Sequence changes in a minibinder against a Streptomyces 2'-5' RNA ligase family protein

The target is a 2'-5' RNA ligase family protein from Streptomyces.

Target sequence: MRGRTVGSGWAHALGETALTILLPDADPLIREDFPAHVSVLFPFLHRDRIDPSVRRRLGELMRTHEPFGLTFSEFGRYPGVLYLDPWPADPVRALTKSVVEAWPECAPYRGIFGEDGLQPHLTLANSLGPEAAPAVYDALEAALAPLLPLTVTVRHVTLVTWDGTAWRDTERFALGTGSPVQGP

Starting binder: LSENMTPKERAEYVAEEMVEEYKEQMAEYEKQLEETPESDTERREEIEDEMDEYDFYMNNKMKQFL

In silico complex, binder last:
């Protein structure tokens, strides 16, 4: 057959970014080609608009949030998607709120899921298909449940950039004790 | 009209609406193929290419990195 198979999903634009919490300890749970993560804000600014003043502002902003723990024990489902709910979710929501207030032009998930986007979550699989049967989810949950609960400590938020083929982490912004901002 | 949806309920509603949209559009493509003679290979290939592109687009709306 000479026909073209269109291979990739919703194409990410070159230089698109996100602010995310990377969770390498959860990587064994992931059934996709991306690292385990909980999104703070996607999309964030295009990489060409992230200059030293944006980076400084991010750093200052993140340092106003204390490190926190997350525990993953409960599965959730959307059509074609299996995820874990983080507990507690409020510290993640607080990070998102801070960033959105600082950059209100960055609508969570481009507004697709409404003004507030999605609740905090750890995506395990998102290519199951819109009509995946309940048995598909049941099997994945059964395979993954013995690895739970998983507890992690969040100490930084990572800026990731789409390079045309993969998300690359480009900079980490530590949480913790906020430094006083000098003047004006 | 209910304004009491939790964020999770809203996301589930949006996702279910996406599934309905997907089913309707795929059914429309299937109808177009049924109405196109098998001998019109150029038109059938065009429809199949559009189906593949749409399927790719919709699956990837659900395949958020984040």
């Amino acid at each position: 057959m000479r026909g073209r198979t269109v291979g990739s999903g919703w194409a990410h634009a070159l230089g698109e970014t996100a602010l995310t919490i990377l969770l390498p300890d959860a990587d064994p749970l992931i059934r996709e080609d991306f690292p385990a993560h909980v999104s703070v804000l996607f999309p964030f600014l295009h990489r060409d608009r992230i200059d030293p003043s944006v980076r400084r502002r991010l750093g200052e902003l993140m340092r106003t949030h204390e490190p926190f723990g997350l525990t993953f024990s409960e599965f959730g489902r959307y059509p074609g998607v299996l995820y874990l709910d983080p507990w507690p979710a409020d510290p993640v929501r607080a990070l998102t709120k801070s960033v959105v207030e600082a950059w209100p032009e960055c609508a969570p998930y481009r507004g697709i899921f409404g003004e507030d986007g999605l609740q905090p979550h750890l995506t395990l699989a998102n290519s199951l298909g819109p009509e995946a049967a309940p048995a598909v989810y049941d099997a994945l949950e059964a395979a993954l449940a013995p690895l739970l609960p998983l507890t992690v400590t969040v100490r930084h938020v990572t800026l990731v950039t789409w390079d045309g083929t993969a998300w690359r982490d480009t900079e980490r912004f530590a949480l913790g004790t906020g430094s006083p901002v000098q003047g004006p | 009209l209910s304004e009491n949806m939790t964020p999770k309920e809203r996301a589930e509603y949006v996702a279910e609406e996406m599934v309905e949209e997907y089913k309707e559009q795929m059914a429309e493509y299937e109808k177009q193929l049924e109405e196109t003679p098998e001998s019109d290979t150029e038109r059938r290939e065009e429809i199949e290419d559009e189906m593949d592109e749409y399927d790719f687009y919709m699956n990837n709306k659900m395949k958020q990195f984040l």

Every structure and binding outcome here is computed rather than measured.

Round 1. The binder changes are tyrosine 22 to arginine and glutamate 53 to histidine. Tyr22, in the first helix, rests on target Pro130 and Glu131, while Glu53, in the second, grazes target Val6. By the score the variant is inferior, so the start remains the parent sequence. No reliable pose emerges, perhaps because arginine replaces a ring suited to stacking on proline.

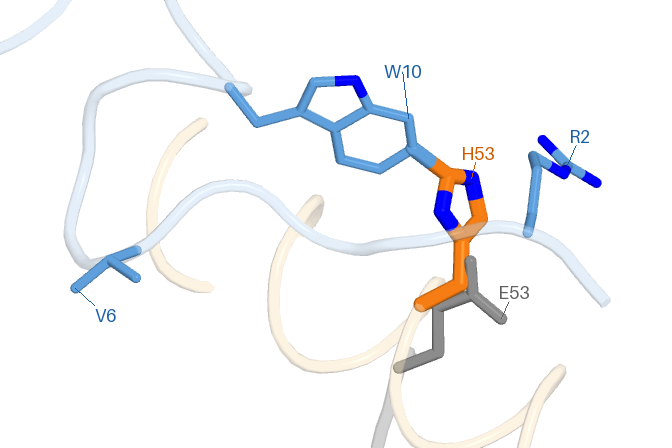
Glutamate 53 to histidine near target Arg2, Val6 and Trp10, with the old side chain gray, the new one orange and target residues blue. The close-ups each come from a single predicted structure, whose polar contacts are dashed; the text follows the consensus of the predictions, so the two can differ.

Round 2. Next come alanine 11 to methionine and aspartate 52 to arginine. Binder Ala11 sits against target Tyr78, and Asp52 has no lasting contact. The pair scores as inferior and is dropped. The model cannot place this binder confidently, and methionine may be too long for the space beside Tyr78.

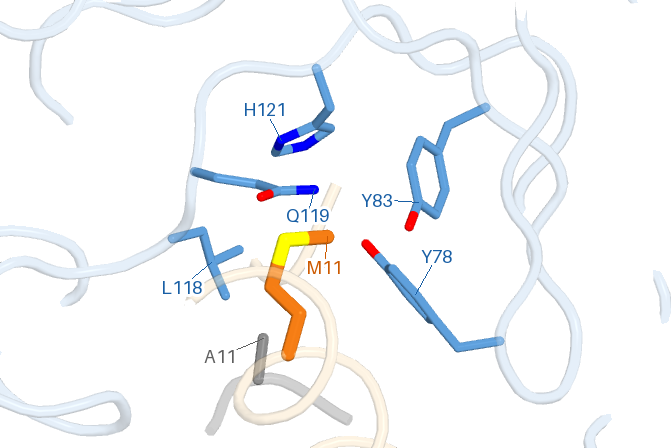
Alanine 11 to methionine, with target Tyr78, Tyr83 and Leu118.

Round 3. Proline 7 to serine is paired with methionine 62 to phenylalanine. Pro7 brushes target Gln119, and Met62, in the second helix, lies on target Pro79 and Pro130. This design is superior by the score and becomes the parent sequence. Ser7 hydrogen-bonds to the backbone of target Gly117 and Gln119, which proline cannot do, and Phe62 keeps both proline contacts. Binder Lys8 gains a salt bridge to target Asp85, and the backbone of binder Phe65 bonds to target Asn126. Either change could be responsible.

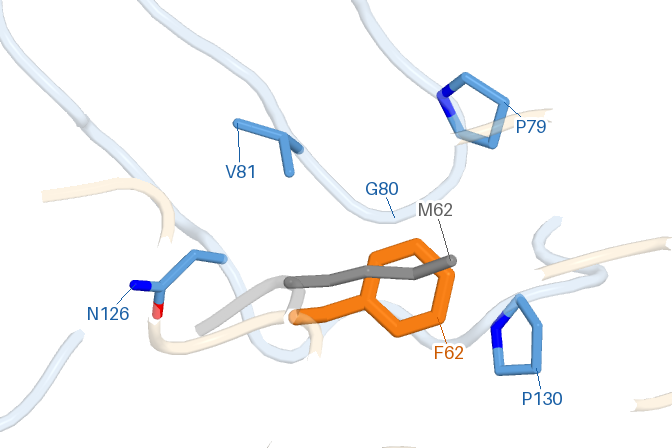
Methionine 62 to phenylalanine, with target Pro79, Val81 and Pro130.

Round 4. In the first helix, the changes are arginine 10 to lysine and alanine 11 to glutamate. Arg10 lightly touches target Phe113, Gly114 and Asp116, and Ala11 meets target Tyr78. The result is far inferior by the score and is discarded. Its pose is uncertain. Lysine preserves the charge, so I suspect the glutamate, which brings bulk and charge to an aromatic surface.

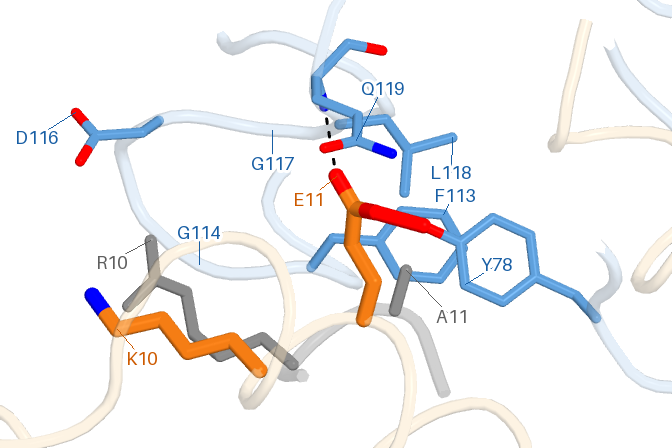
Arginine 10 to lysine and alanine 11 to glutamate, with target Tyr78, Phe113 and Asp116.

Round 5. This round tries tyrosine 57 to threonine and lysine 61 to threonine. Tyr57 covers target Thr5 and Val6, and Lys61 leans on target Trp10. The score rates the variant inferior, leaving the parent sequence in place. No dependable complex is predicted. Threonine probably lacks the reach for those contacts, and its branching is unfavorable in helices.

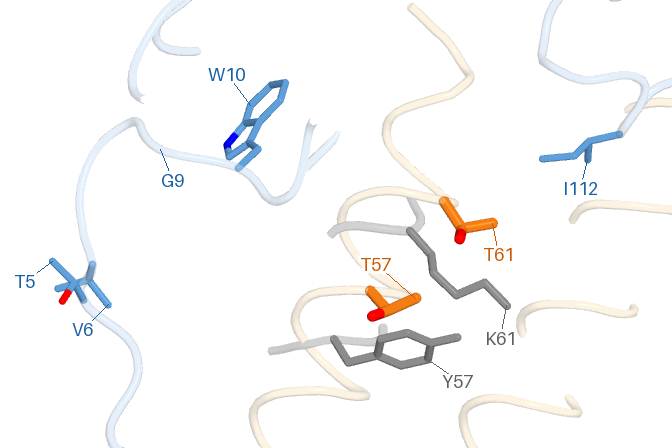
Tyrosine 57 to threonine and lysine 61 to threonine, with target Thr5, Val6 and Trp10.

Round 6. Alanine 11 to leucine comes with glutamate 16 to isoleucine. Ala11 contacts target Tyr78, while Glu16 skims target Pro79. Far inferior by the score, the pair is set aside, and it has no trustworthy pose. Larger residues at 11 have now fared poorly whether charged or hydrophobic, which suggests limited room, although each came with another change.

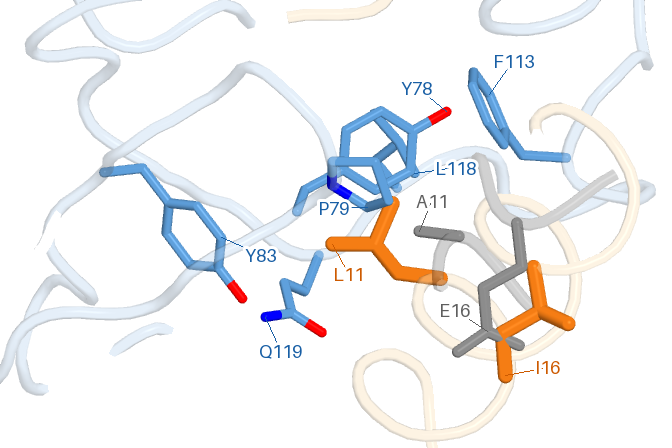
Alanine 11 to leucine and glutamate 16 to isoleucine, with target Tyr78, Pro79 and Phe113.

Round 7. The changes are methionine 18 to phenylalanine and phenylalanine 65 to leucine. Met18 has no stable target contact, whereas Phe65, late in the second helix, nestles among target Tyr78, Val81, Phe113 and Leu118. The variant scores as far inferior and is not kept. The model finds no convincing placement, possibly because leucine underfills that hydrophobic patch.

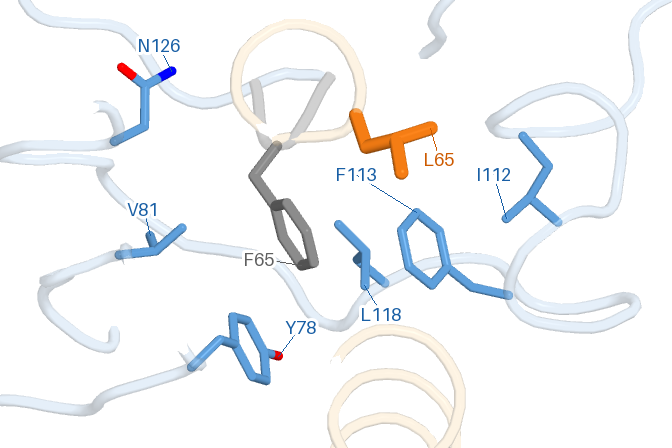
Phenylalanine 65 to leucine, with target Tyr78, Val81, Phe113 and Leu118.

Round 8. Phenylalanine 65 to leucine now accompanies lysine 8 to asparagine. Phe65 occupies the same patch, and Lys8 pairs with target Asp85 and lies along target Gln119. By the score this is far inferior, so the parent sequence stands. The pose is again unresolved. The shared leucine is a likely cause, though asparagine also forfeits the salt bridge.

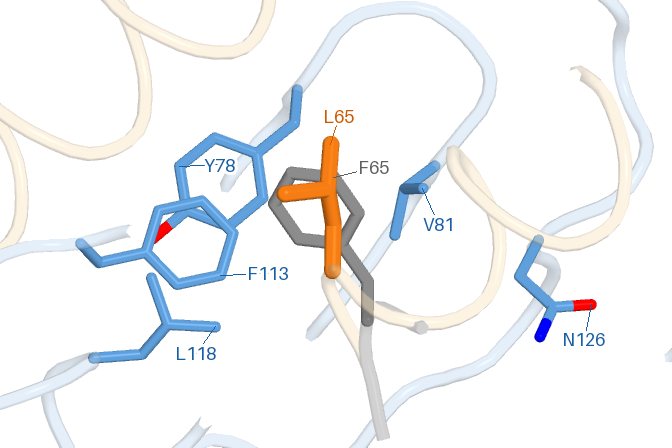
Phenylalanine 65 to leucine, with target Val81, Phe113 and Asn126.

Round 9. Here we have glutamate 12 to phenylalanine and phenylalanine 62 to isoleucine. Glu12 rests on target Tyr78, and Phe62 on target Pro79 and Pro130. The combination is rejected as far inferior by the score. With no reliable pose, I can only guess that branched isoleucine fits where methionine and phenylalanine sat less well than they do.

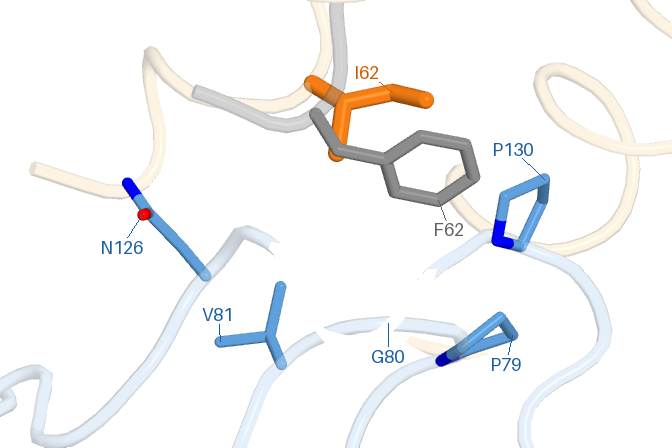
Phenylalanine 62 to isoleucine, with target Pro79, Gly80 and Pro130.

Round 10. Glutamate 12 to tyrosine is combined with glutamate 16 to lysine. Glu12 lies against target Tyr78, and Glu16 just reaches target Pro79. The design is far superior by the score and becomes the parent sequence. Tyr12 covers both Tyr78 and Pro79, while Lys16 stays marginal. The binder shifts: its Val19 and Tyr22 leave target Pro130 and join binder Met58 on target Leu128, and its Lys23 loses target Glu131. Ring packing is a plausible reason for the gain, but removing two negative charges may also matter.

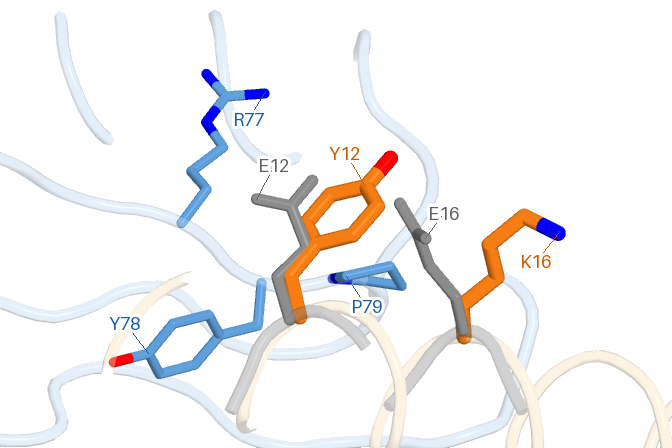
Glutamate 12 to tyrosine and glutamate 16 to lysine, with target Arg77, Tyr78 and Pro79.

Round 11. The next pair is glutamate 20 to lysine and phenylalanine 56 to asparagine. Glu20 makes no regular contact, and Phe56 touches target Val6. The score is essentially level, and the parent sequence is retained. Neither new residue engages the target steadily, so the Val6 contact appears dispensable.

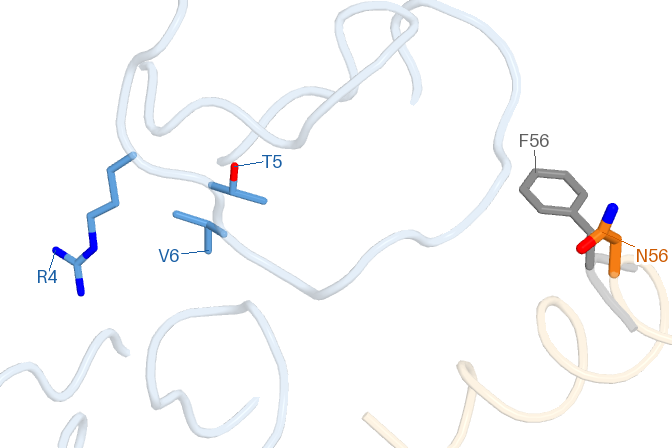
Phenylalanine 56 to asparagine, with target Arg4, Thr5 and Val6.

Round 12. Methionine 18 to glutamate goes in with phenylalanine 62 to tyrosine. Met18 grazes target Leu128, and Phe62 now fits against target Gly80, Val81, Asn126, Ser127 and Leu128. This variant proves far inferior by the score and is dropped. It has no credible pose. The snug site may not accommodate a hydroxyl, or Glu18 may put charge too near Leu128.

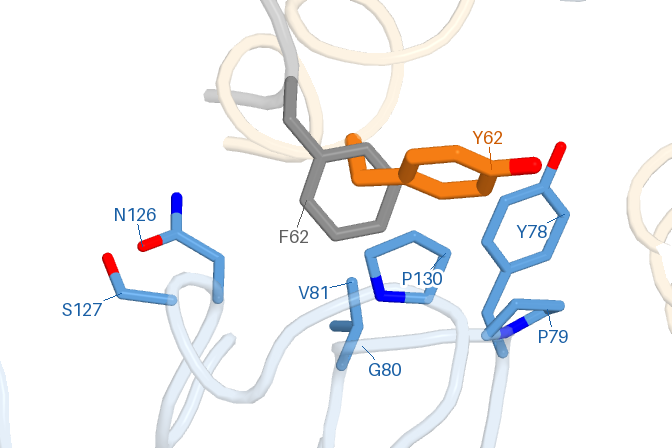
Phenylalanine 62 to tyrosine, with target Gly80, Val81, Asn126 and Ser127.

Round 13. The binder receives asparagine 60 to leucine and leucine 66 to glutamine. Asn60 contacts target Ala11, and Leu66, the last residue, lies on target Phe34, Thr123 and Asn126. The score puts this far inferior to the parent sequence, which stays. Leu60 has no steady partner, and the Gln66 backbone bonds to target Ser39, Tyr109 and His121. Binder Val19 and Tyr22 return to target Pro130, and they and Met58 lose target Leu128. The new hydrogen bonds apparently cannot offset the lost hydrophobic packing.

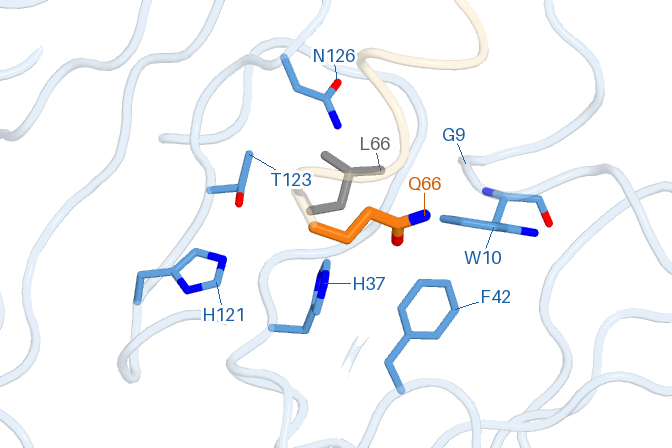
Leucine 66 to glutamine, with target Phe42, His121, Thr123 and Asn126.

Round 14. Asparagine 59 to tyrosine is tested with leucine 66 to methionine. Asn59 touches target Leu128 and hydrogen-bonds to its backbone, while Leu66 meets target Phe34, Thr123 and Asn126. The score barely moves, so neither change is adopted. Tyr59 turns to target Arg4, Met66 rests on target Phe34 and His37, and binder Lys63 gains a bond to the backbone of target Asn126. Gains and losses may simply cancel.

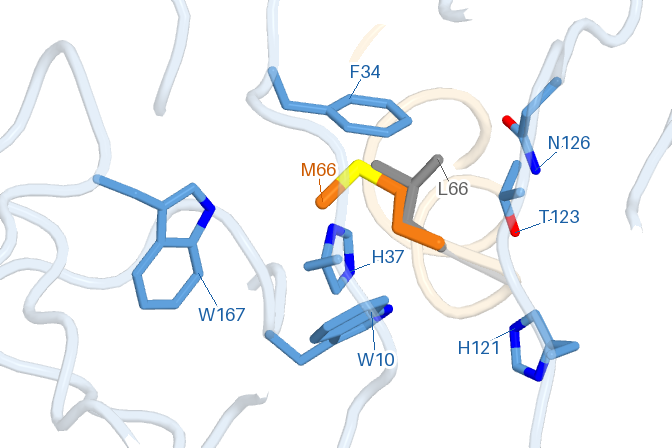
Leucine 66 to methionine, with target Phe34, His37 and Thr123.

Round 15. Now the changes are methionine 58 to tryptophan and phenylalanine 62 to tryptophan. Both old residues contact target Leu128, and Phe62 also meets target Gly80, Val81, Asn126 and Ser127. By the score the variant is far inferior, and it is discarded. No firm pose is found, probably because two large rings on neighboring helical turns crowd this surface.

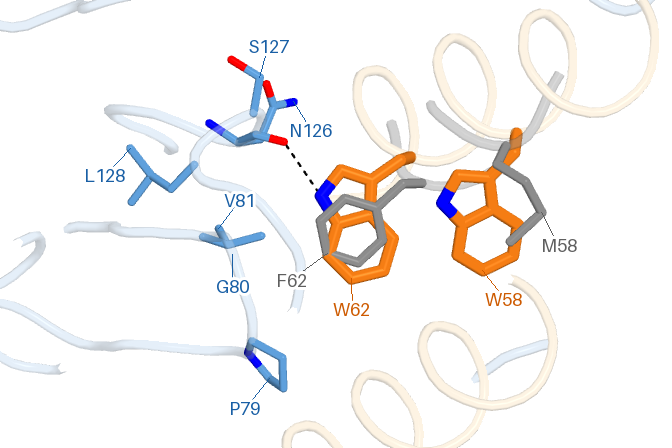
Methionine 58 to tryptophan and phenylalanine 62 to tryptophan, with target Val81, Asn126 and Leu128.

Round 16. Phenylalanine 56 to alanine joins phenylalanine 65 to methionine. Phe56 touches target Val6, and Phe65 sits on target Tyr78, Val81 and Phe113. The pair scores as far inferior and goes no further. Its placement is uncertain. Since losing the ring at 56 was tolerated in round 11, losing the one at 65 is the likelier cause.

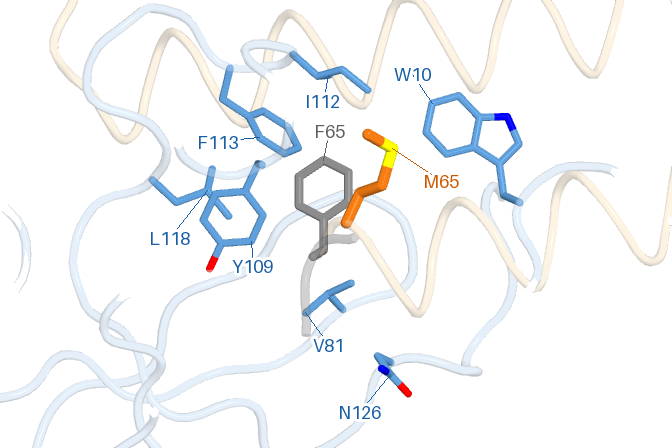
Phenylalanine 65 to methionine, with target Val81, Ile112 and Phe113.

Round 17. This round brings lysine 8 to arginine and glutamate 53 to phenylalanine. Lys8 contacts target Asp85 and Gln119, and Glu53 brushes target Arg4. The outcome is far inferior by the score, so the parent sequence holds. Arg8 keeps both contacts and adds a hydrogen bond to target Tyr83, Phe53 reaches target Arg2 and Val6, and binder Arg10 pairs with target Asp116. Those gains do not explain the decline, but binder Val19, Tyr22 and Met58 again lose target Leu128, which might.

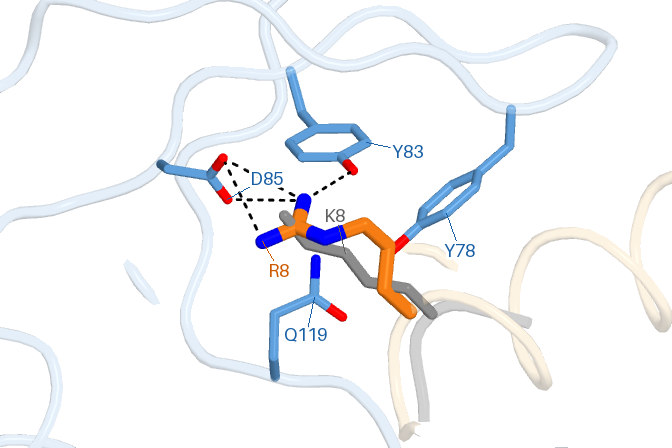
Lysine 8 to arginine, with target Tyr83, Asp85 and Gln119.

Round 18. Lysine 23 to asparagine is paired with leucine 66 to phenylalanine. Lys23 has no persistent contact, and Leu66 lies on target Phe34, Thr123 and Asn126. Superior by the score, this design becomes the parent sequence. Asn23 only grazes target Leu128. Phe66 takes over the patch of target Tyr78, Val81 and Phe113, with its backbone bonding to target His121 and Thr123. Binder Phe65 now lies against target Phe42, Tyr109, Ile112 and Phe113. Two adjacent rings probably cover more hydrophobic surface, though the change at 66 is not tested alone.

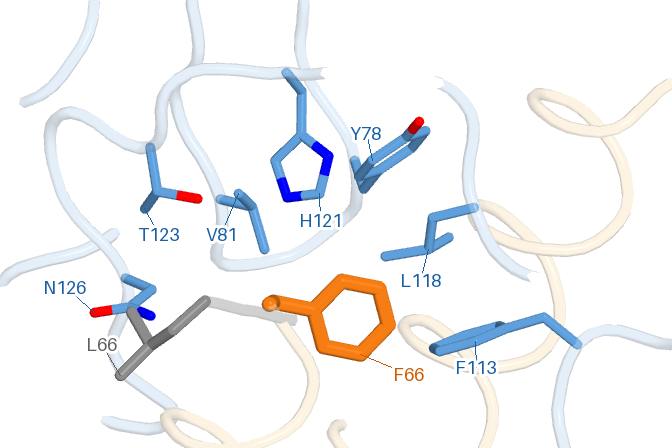
Leucine 66 to phenylalanine, with target Tyr78, Val81, Phe113 and His121.

The best design overall carries the changes from rounds 3, 10 and 18. It is far superior to the start by the score, and its interface is predicted with confidence.

Final binder: LSENMTSKERAYYVAKEMVEEYNEQMAEYEKQLEETPESDTERREEIEDEMDEYDFYMNNKFKQFF

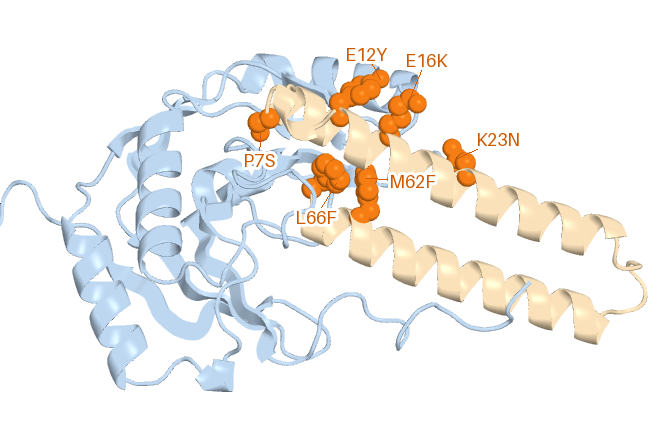
The final complex, with the target pale blue, the binder pale orange and side chains that differ from the start as orange spheres.

The predictions favor a hydrophobic center with polar anchors around it. At the binder's C-terminal end they favor phenylalanine at 62, 65 and 66, covering the target surface around Val81, Tyr78 and Phe113. In the first helix they favor a small alanine at 11 and tyrosine at 12, against target Tyr78 and Pro79. Binder Val19, Tyr22 and Met58 do best gathered on target Leu128. The modelled polar anchors are binder Ser7 on the backbone of target Gly117 and Gln119, binder Lys8 with target Asp85, and binder Lys63 with target Glu32 and Asn126.

The predictions argue against enlarging position 11, putting isoleucine, tyrosine or tryptophan at 62, removing the ring at 65, or trading the Leu128 packing for extra polar contacts. Positions 20 and 56 look more forgiving. Since every change comes paired with another, these preferences for individual positions remain inferences.